Biochemist: The target is a polymerase beta nucleotidyltransferase domain-containing protein from Gammaproteobacteria.

Target sequence: MTTADSVSSLPANLLGPVRDVLASCPAVRRAVLFGSRALGTHRPNSDIDLCLDAPSLAFADYLKLAATLDELVAPYSLDLVLMHHIENPDFLAHIQRVGVTVYP

Starting minibinder: MSMAQRRRIRRALGPKGREARFAAVEIADIYLQGNEPESEEEAEAGIRALFRQYAPQVPEELMEEFIAKAARVIMQ

Predicted starting complex, target first:
């Protein structure tokens, strides 16, 4: 099924550790992969683009979480976006249409 | 702000201070959602105010470096 293929869009060795870090943060409701990895058009070294559904996550806690995840996924580059900070409706629609939920 | 602009700001800031780097990118994006700066000086002032509000834990020296670099990317 497509769900298994969608989960494999993250490097296989990172999915577990990323999910573990996200699980340590109760304010995160889900994490959605987007961008080239969600579309299946990525190169091996493409950025990891994640959107967090976390409306109650304080900005200071977001920064700590982002730094933790960025270090965890090195040498990949991480883009970590808060869903409630996105005001561009086309960007939100893109995430909703093509995004791949990787957490929970 | 576009994902390309977010990446350009992140690259301009380099690897030091991971939290500060993520703060700079998000704060620049928030600033541009409500403002249309006409100069780097104007962008720096606006971003600095938001930085002090949202990321006061970032050391001032690092904040000033990141503000200057973010404003430069925004005005390109």
């Amino acid at each position: 099924m497509t769900t298994a293929d969608s989960v494999s869009s993250l490097p296989a060795n990172l999915l577990g550790p990323v999910r573990d870090v996200l699980a340590s943060c109760p304010a995160v409701r889900r994490a959605v992969l987007f961008g080239s990895r969600a579309l299946g058009t990525h190169r091996p070294n493409s950025d990891i683009d994640l959107c967090l559904d976390a409306p109650s996550l304080a900005f200071a806690d977001y920064l700590k979480l982002a730094a933790t995840l960025d270090e965890l996924v090195a040498p990949y580059s991480l883009d970590l976006v808060l869903m409630h900070h996105i005001e561009n409706p086309d960007f939100l629609a893109h995430i909703q249409r093509v995004g791949v939920t990787v957490y929970p | 702000m576009s994902m390309a602009q977010r990446r350009r700001i992140r690259r301009a800031l380099g690897p030091k201070g991971r939290e500060a780097r993520f703060a700079a990118v998000e704060i620049a994006d928030i600033y541009l959602q409500g403002n249309e700066p006409e100069s780097e000086e104007e962008a720096e002032a606006g971003i600095r105010a938001l930085f002090r509000q949202y990321a006061p834990q970032v050391p001032e020296e690092l904040m000033e470096e990141f503000i200057a670099k973010a404003a430069r990317v925004i005005m390109q």

Structural biologist: The structures and the changes in binding are all computed predictions, and none has been checked by measurement.

Biochemist: The first trial puts R18W and F22L into the binder's second helix. What happens?

Structural biologist: The pair is predicted to impair binding greatly. In the parent, meaning the best design so far, Arg18 forms a salt bridge with target Asp70, and Phe22 lies against target Ala66 and Asp70. The variant cannot be placed reliably, so its contacts are unknown and neither swap can be singled out.

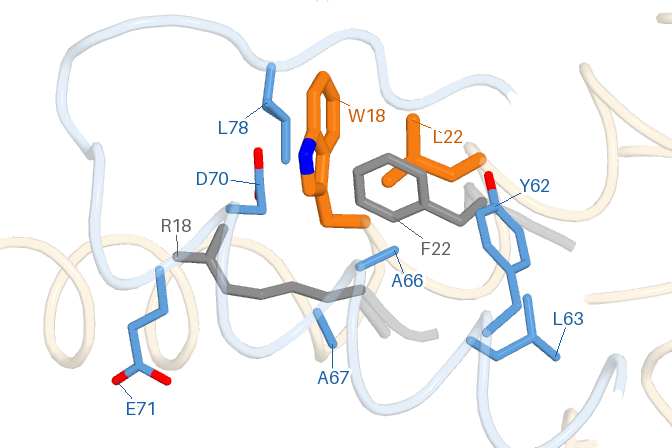
R18W and F22L overlaid on the parent's pose near target Ala66, Asp70 and Glu71, with old side chains gray, new ones orange and target residues blue. Here and below, any dashes link polar atoms that lie close in one sampled model; the text goes by what most predictions agree on, which may be fewer bonds.

Biochemist: What about R18Y with Q33R?

Structural biologist: That is computed to be strongly unfavorable. Binder Tyr18 still touches target Ala67 and Asp70, but gives up the salt bridge and the contact with target Glu71. Binder Arg33 gains a salt bridge to target Glu87. Losing a positive charge beside acidic residues may outweigh that gain, though the swaps aren't separated.

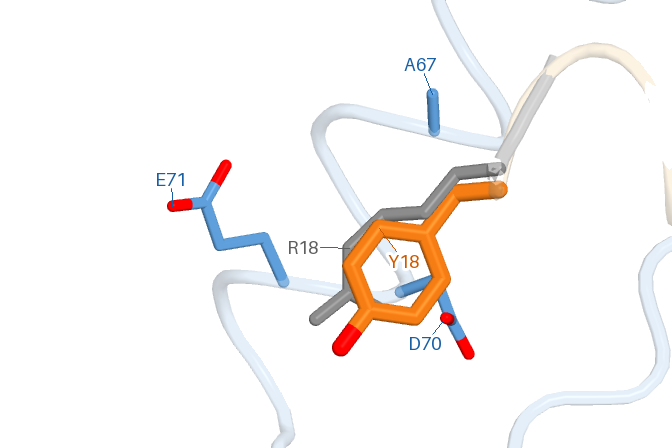
R18Y beside target Ala67, Asp70 and Glu71.

Biochemist: Suppose an arginine moves along by one position, with R21A and F22R?

Structural biologist: The move is predicted to impair binding severely. Binder Arg22 takes over Arg21's salt bridge to target Asp70, while Ala21 has no lasting contact. The aromatic ring is gone, and binder Arg7 loses its bridge to target Asp79. Keeping the charge nearby apparently isn't enough.

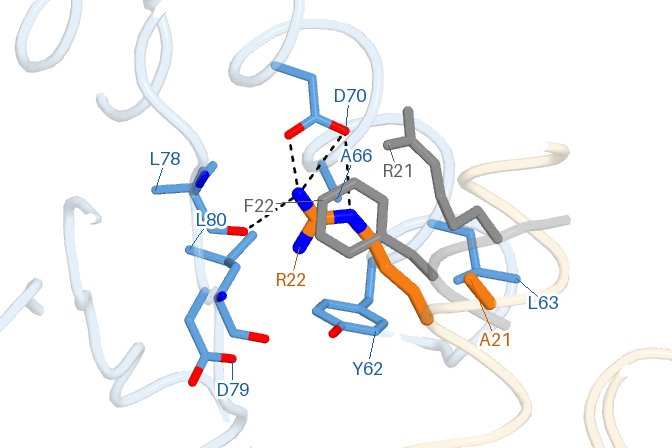
R21A and F22R with target Ala66, Asp70 and Leu78.

Biochemist: How does the charge reversal E19K fare?

Structural biologist: It is computed to be highly unfavorable. Binder Glu19 rests against target Leu63 and Lys64, whereas Lys19 pairs with target Glu71 instead. Binder Arg18 also loses touch with target Ala67 and Glu71, so the lysine may be competing with its neighbor for the same acidic patch.

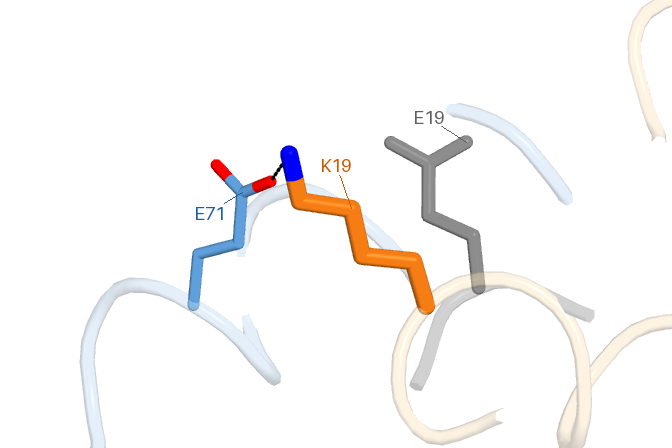
E19K near target Glu71, with the parent overlaid on the variant's pose.

Biochemist: And E19M together with Q33T?

Structural biologist: This pair is predicted to improve binding greatly, and the variant becomes the parent. Binder Met19 keeps the contacts with target Leu63 and Lys64 and adds Ala67, as suits a flexible, nonpolar side chain. Binder Thr33 stays against target Glu87 but lacks glutamine's hydrogen bond to the backbone of target His85. In the binder's first helix, Arg6 replaces Arg7 as a partner of target Asp79. Neither swap can take the credit alone.

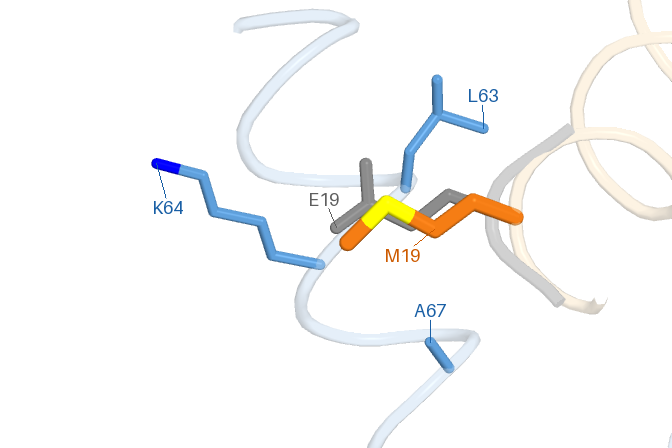
E19M beside target Leu63, Lys64 and Ala67.

Biochemist: What does F22S do to that parent?

Structural biologist: It is predicted to impair binding sharply. The binder's Phe22 ring covers target Ala66, Asp70 and Leu78. Serine leaves those contacts, and the residue hydrogen-bonds to target Tyr62 and the Leu80 backbone. Those polar links seem a poor substitute for a large ring.

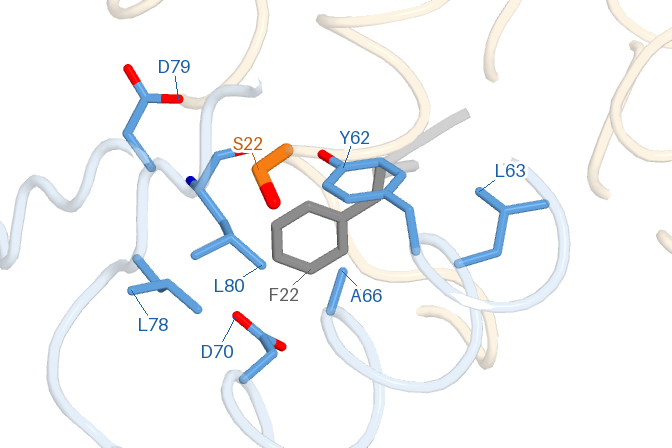
F22S among target Tyr62, Ala66, Asp70, Leu78 and Leu80.

Biochemist: What about A23D, next door?

Structural biologist: The swap is computed to be very unfavorable. Binder Ala23 sits against target Leu63, and no dependable arrangement emerges for the variant. My inference is that a larger, charged group fits badly against that nonpolar side chain.

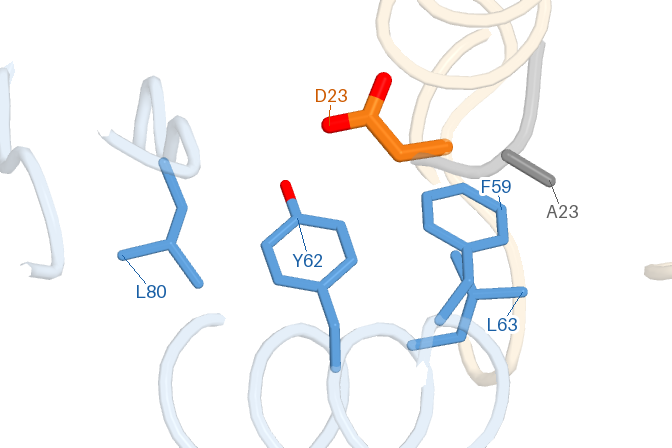
A23D with target Phe59, Tyr62, Leu63 and Leu80.

Biochemist: In the first helix, how does R10T come out?

Structural biologist: It is predicted to impair binding. Binder Arg10 makes salt bridges to target Asp47 and Asp79 and a hydrogen bond to Ser77. Threonine, short and neutral, holds no stable contact. Binder Arg7 picks up a bridge to target Asp49, apparently without making up the loss.

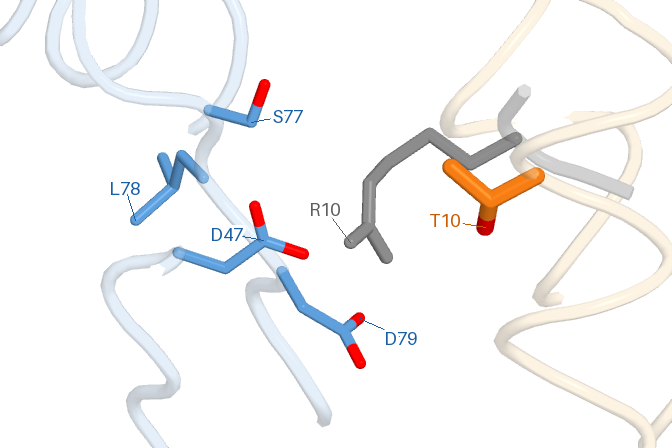
R10T near target Asp47, Ser77 and Asp79.

Biochemist: The next trial combines F22Y and E26F. What is the result?

Structural biologist: Together they are computed to be strongly unfavorable. Binder Tyr22 retains the ring's contacts and adds hydrogen bonds to target Asp70 and the Leu78 backbone. Binder Phe26 escapes glutamate's closeness to the like charge of target Asp79, but loses the contact with target Tyr62 and the hydrogen bond to His85. Those losses may be the cost, though this trial cannot assign it.

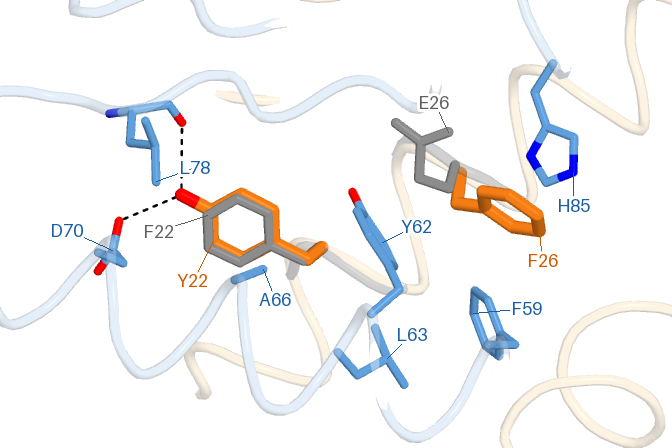
F22Y and E26F with target Phe59, Tyr62, Asp70, Leu78 and His85.

Biochemist: And Y54M, in the third helix?

Structural biologist: That swap is computed to be favorable, and it is carried forward with Met19 and Thr33. Both the old and new binder side chains touch target Phe59, so the contacts don't explain the gain. Flexible methionine might simply settle against the ring more comfortably.

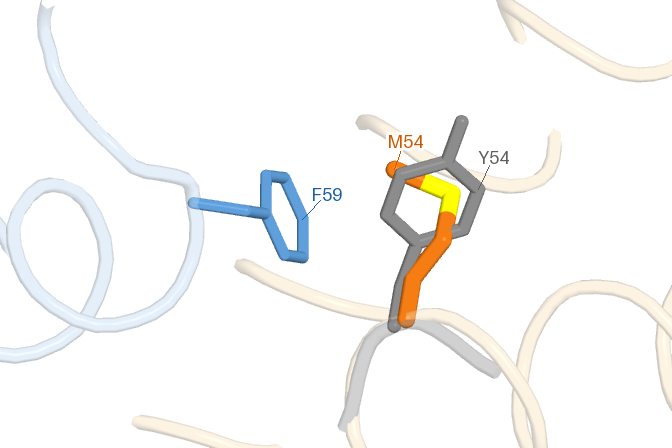
Y54M beside target Phe59.

Biochemist: What happens with R10E?

Structural biologist: It is predicted to impair binding greatly. The binder's Arg10 salt bridges disappear, and Glu10 puts a negative charge near target Asp47 and Asp79. Threonine only removes the attraction, while glutamate adds repulsion, which plausibly explains the larger penalty.

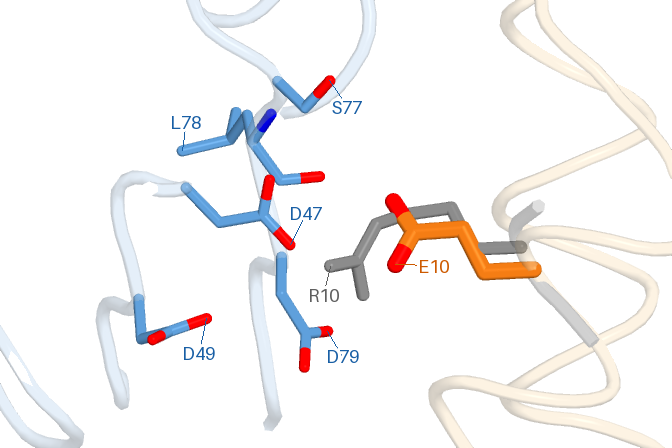
R10E near target Asp47, Asp49 and Asp79.

Biochemist: How about M19E, restoring the starting residue, along with T33N?

Structural biologist: The combination is predicted to improve binding, and both swaps enter the parent. Binder Glu19 keeps only target Leu63 from methionine's contacts. Binder Asn33 remains against target Glu87 and recovers the hydrogen bond to the target His85 backbone. An amide suits that backbone, but the starting glutamine makes the same bond, so the bond alone can't explain the ranking, and neither swap is isolated.

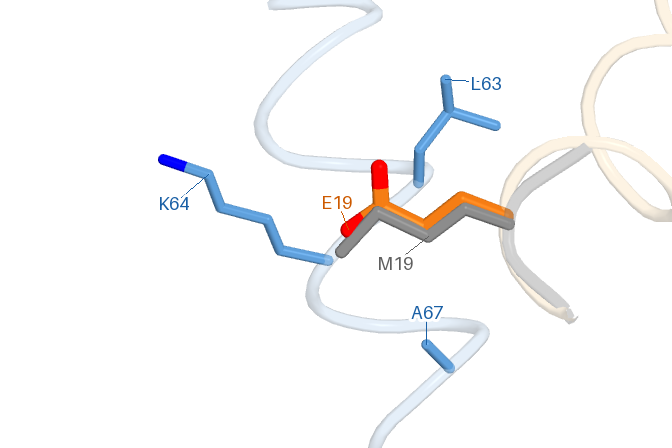
M19E beside target Leu63, Lys64 and Ala67.

Biochemist: What do A23N and N33H do?

Structural biologist: They are computed to be highly unfavorable. In this parent, Ala23 touches target Phe59 and Leu63, and Asn23 keeps only Leu63. Binder His33 loses the backbone hydrogen bond to target His85, and binder Ile27 comes away from target Phe59. Either swap could be responsible, although A23D also suggests that position 23 takes poorly to larger polar groups.

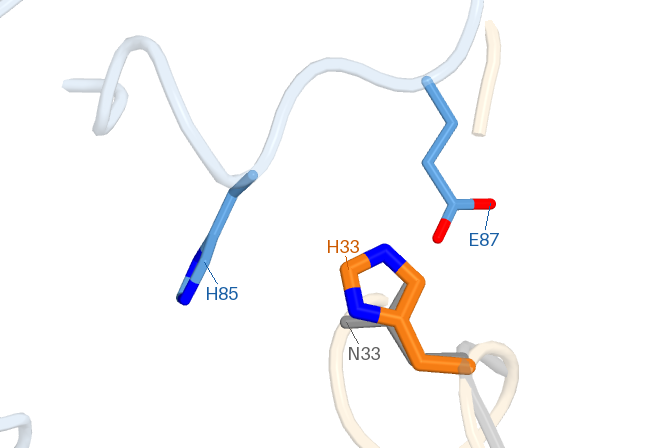
N33H near target His85 and Glu87, with the parent overlaid on the variant's pose.

Biochemist: And I27S with D29L?

Structural biologist: This pair is predicted to impair binding severely. Binder Ile27 leans on target Phe59, and binder Asp29 only grazes target His85. Neither replacement holds a steady contact. Losing nonpolar cover on Phe59 is a plausible cause, but the swaps come together, and the binder's first helix also loses contacts with target Leu78, Phe91 and His94.

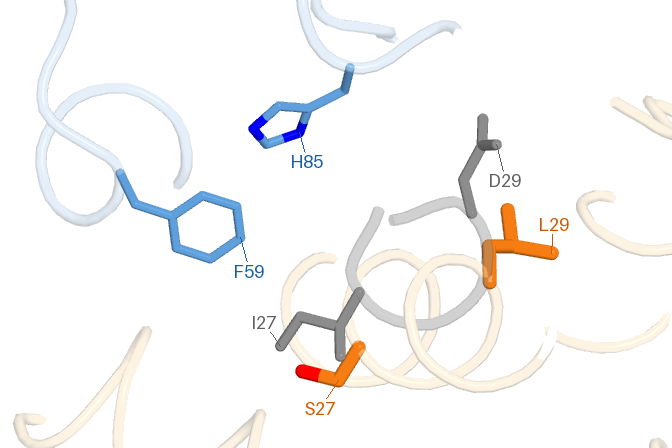
I27S and D29L with target Phe59 and His85.

Biochemist: How does a nonpolar swap, R10V, compare with the parent?

Structural biologist: It is computed to be unfavorable. Binder Val10 merely brushes target Asp79, without arginine's salt bridges or its hydrogen bond to target Ser77. Taken with threonine and glutamate, this suggests that the site calls for reach and positive charge.

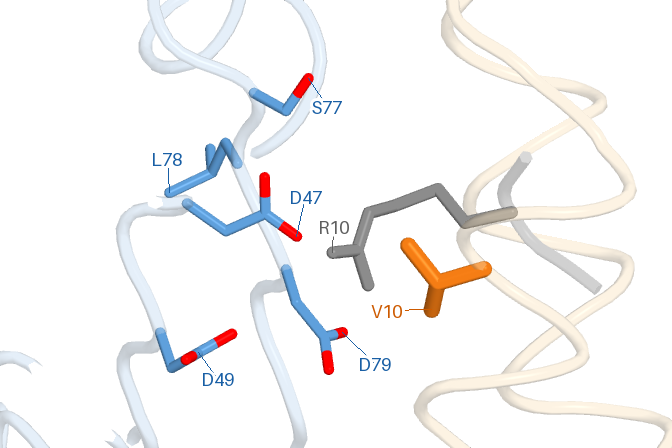
R10V near target Asp47, Ser77 and Asp79.

Biochemist: What does F22Y do by itself?

Structural biologist: Predicted binding is essentially unchanged, so the parent keeps Phe22. Tyrosine preserves the ring's contacts, reaches target Tyr62 and Leu80, and hydrogen-bonds to target Asp70 and the Leu78 backbone. Those bonds may only repay the cost of taking the hydroxyl out of water. This also points toward E26F as the trouble in the earlier pair, although the parent differs.

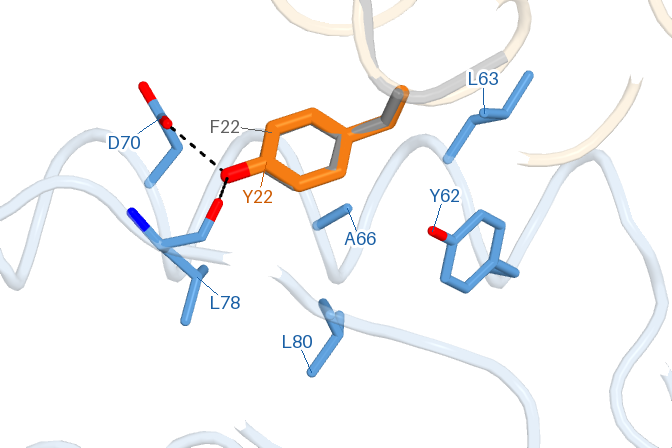
F22Y among target Tyr62, Ala66, Asp70, Leu78 and Leu80.

Biochemist: What about R7N?

Structural biologist: It is computed to be about neutral, and Arg7 stays in the parent. Its salt bridge to target Asp47 gives way to asparagine's faint contact with target Asp47 and Asp79. Binder Arg10 loses its bridge to Asp79 but gains a hydrogen bond to the target Leu78 backbone. Arg7 may be dispensable because other binder arginines also engage Asp47.

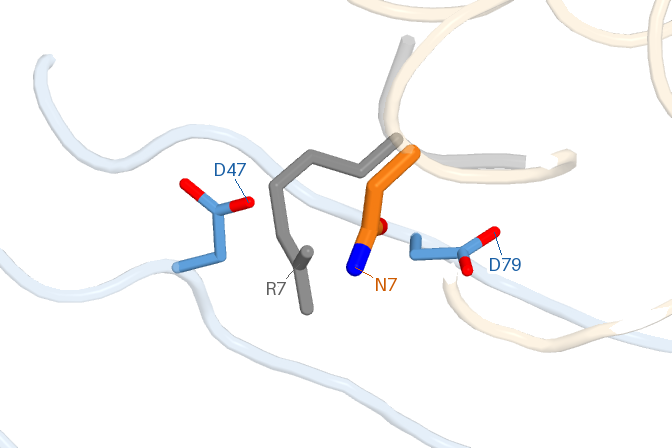
R7N beside target Asp47 and Asp79.

Biochemist: And E26F combined with M54K?

Structural biologist: These swaps are predicted to impair binding. Binder Phe26 touches target Phe59, Tyr62, Leu82 and His85, but cannot make glutamate's hydrogen bond to His85. Binder Lys54 still meets target Phe59, bringing a charge near that ring, while binder Ile27 loses contact with it. Both trials containing E26F fall behind their parents, but neither isolates it.

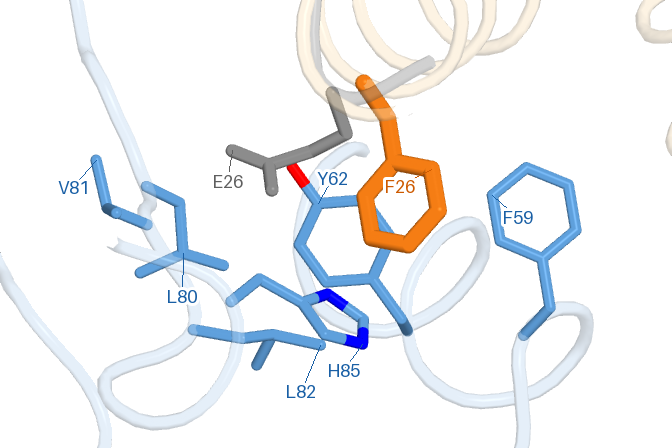
E26F with target Phe59, Tyr62, Val81, Leu82 and His85.

Biochemist: Which design ranks best overall?

Structural biologist: The current parent, which is computed to be far more favorable than the start. Because position 19 returns to glutamate, its net swaps are Q33N and Y54M.

Best design: MSMAQRRRIRRALGPKGREARFAAVEIADIYLNGNEPESEEEAEAGIRALFRQMAPQVPEELMEEFIAKAARVIMQ

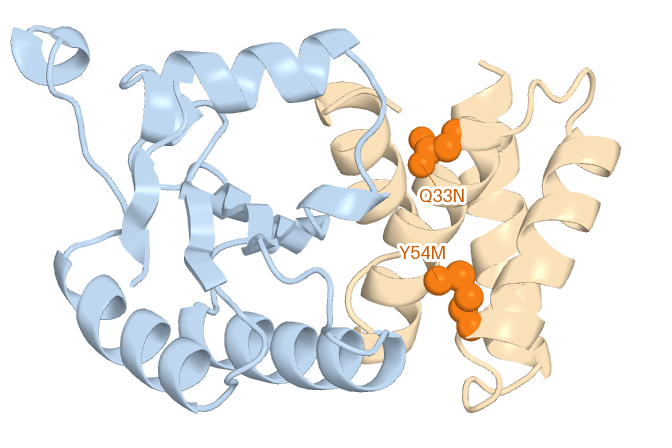
The whole final complex, with the target pale blue, the binder pale orange and the side chains changed by Q33N and Y54M as orange spheres.

Biochemist: So what does this target want from a binder?

Structural biologist: The predictions favor long, positive side chains facing its acidic patches. The clearest case is binder Arg10 at target Asp47 and Asp79, flanked by binder Arg6, Arg11 and the more replaceable Arg7. Binder Arg18 and Arg21 meet target Asp70, though their support comes only from paired swaps.

Along the neighboring surface, they favor an aromatic ring at binder position 22, either phenylalanine or tyrosine, and a small alanine at 23 against target Leu63. Nonpolar binder residues, Ile27 and Met54, suit target Phe59. Near target His85, the best design has the hydrogen-bonding side chains Glu26 and Asn33. Binder position 19 carries either glutamate or methionine in well-ranked designs.

The predictions argue against short or acidic residues at binder position 10, lysine at 19, loss of the ring at 22, larger polar groups at 23 and, less certainly, phenylalanine at 26. A new salt bridge or hydrogen bond needs weighing against whatever it displaces, since several variants gain one and are still computed to be unfavorable.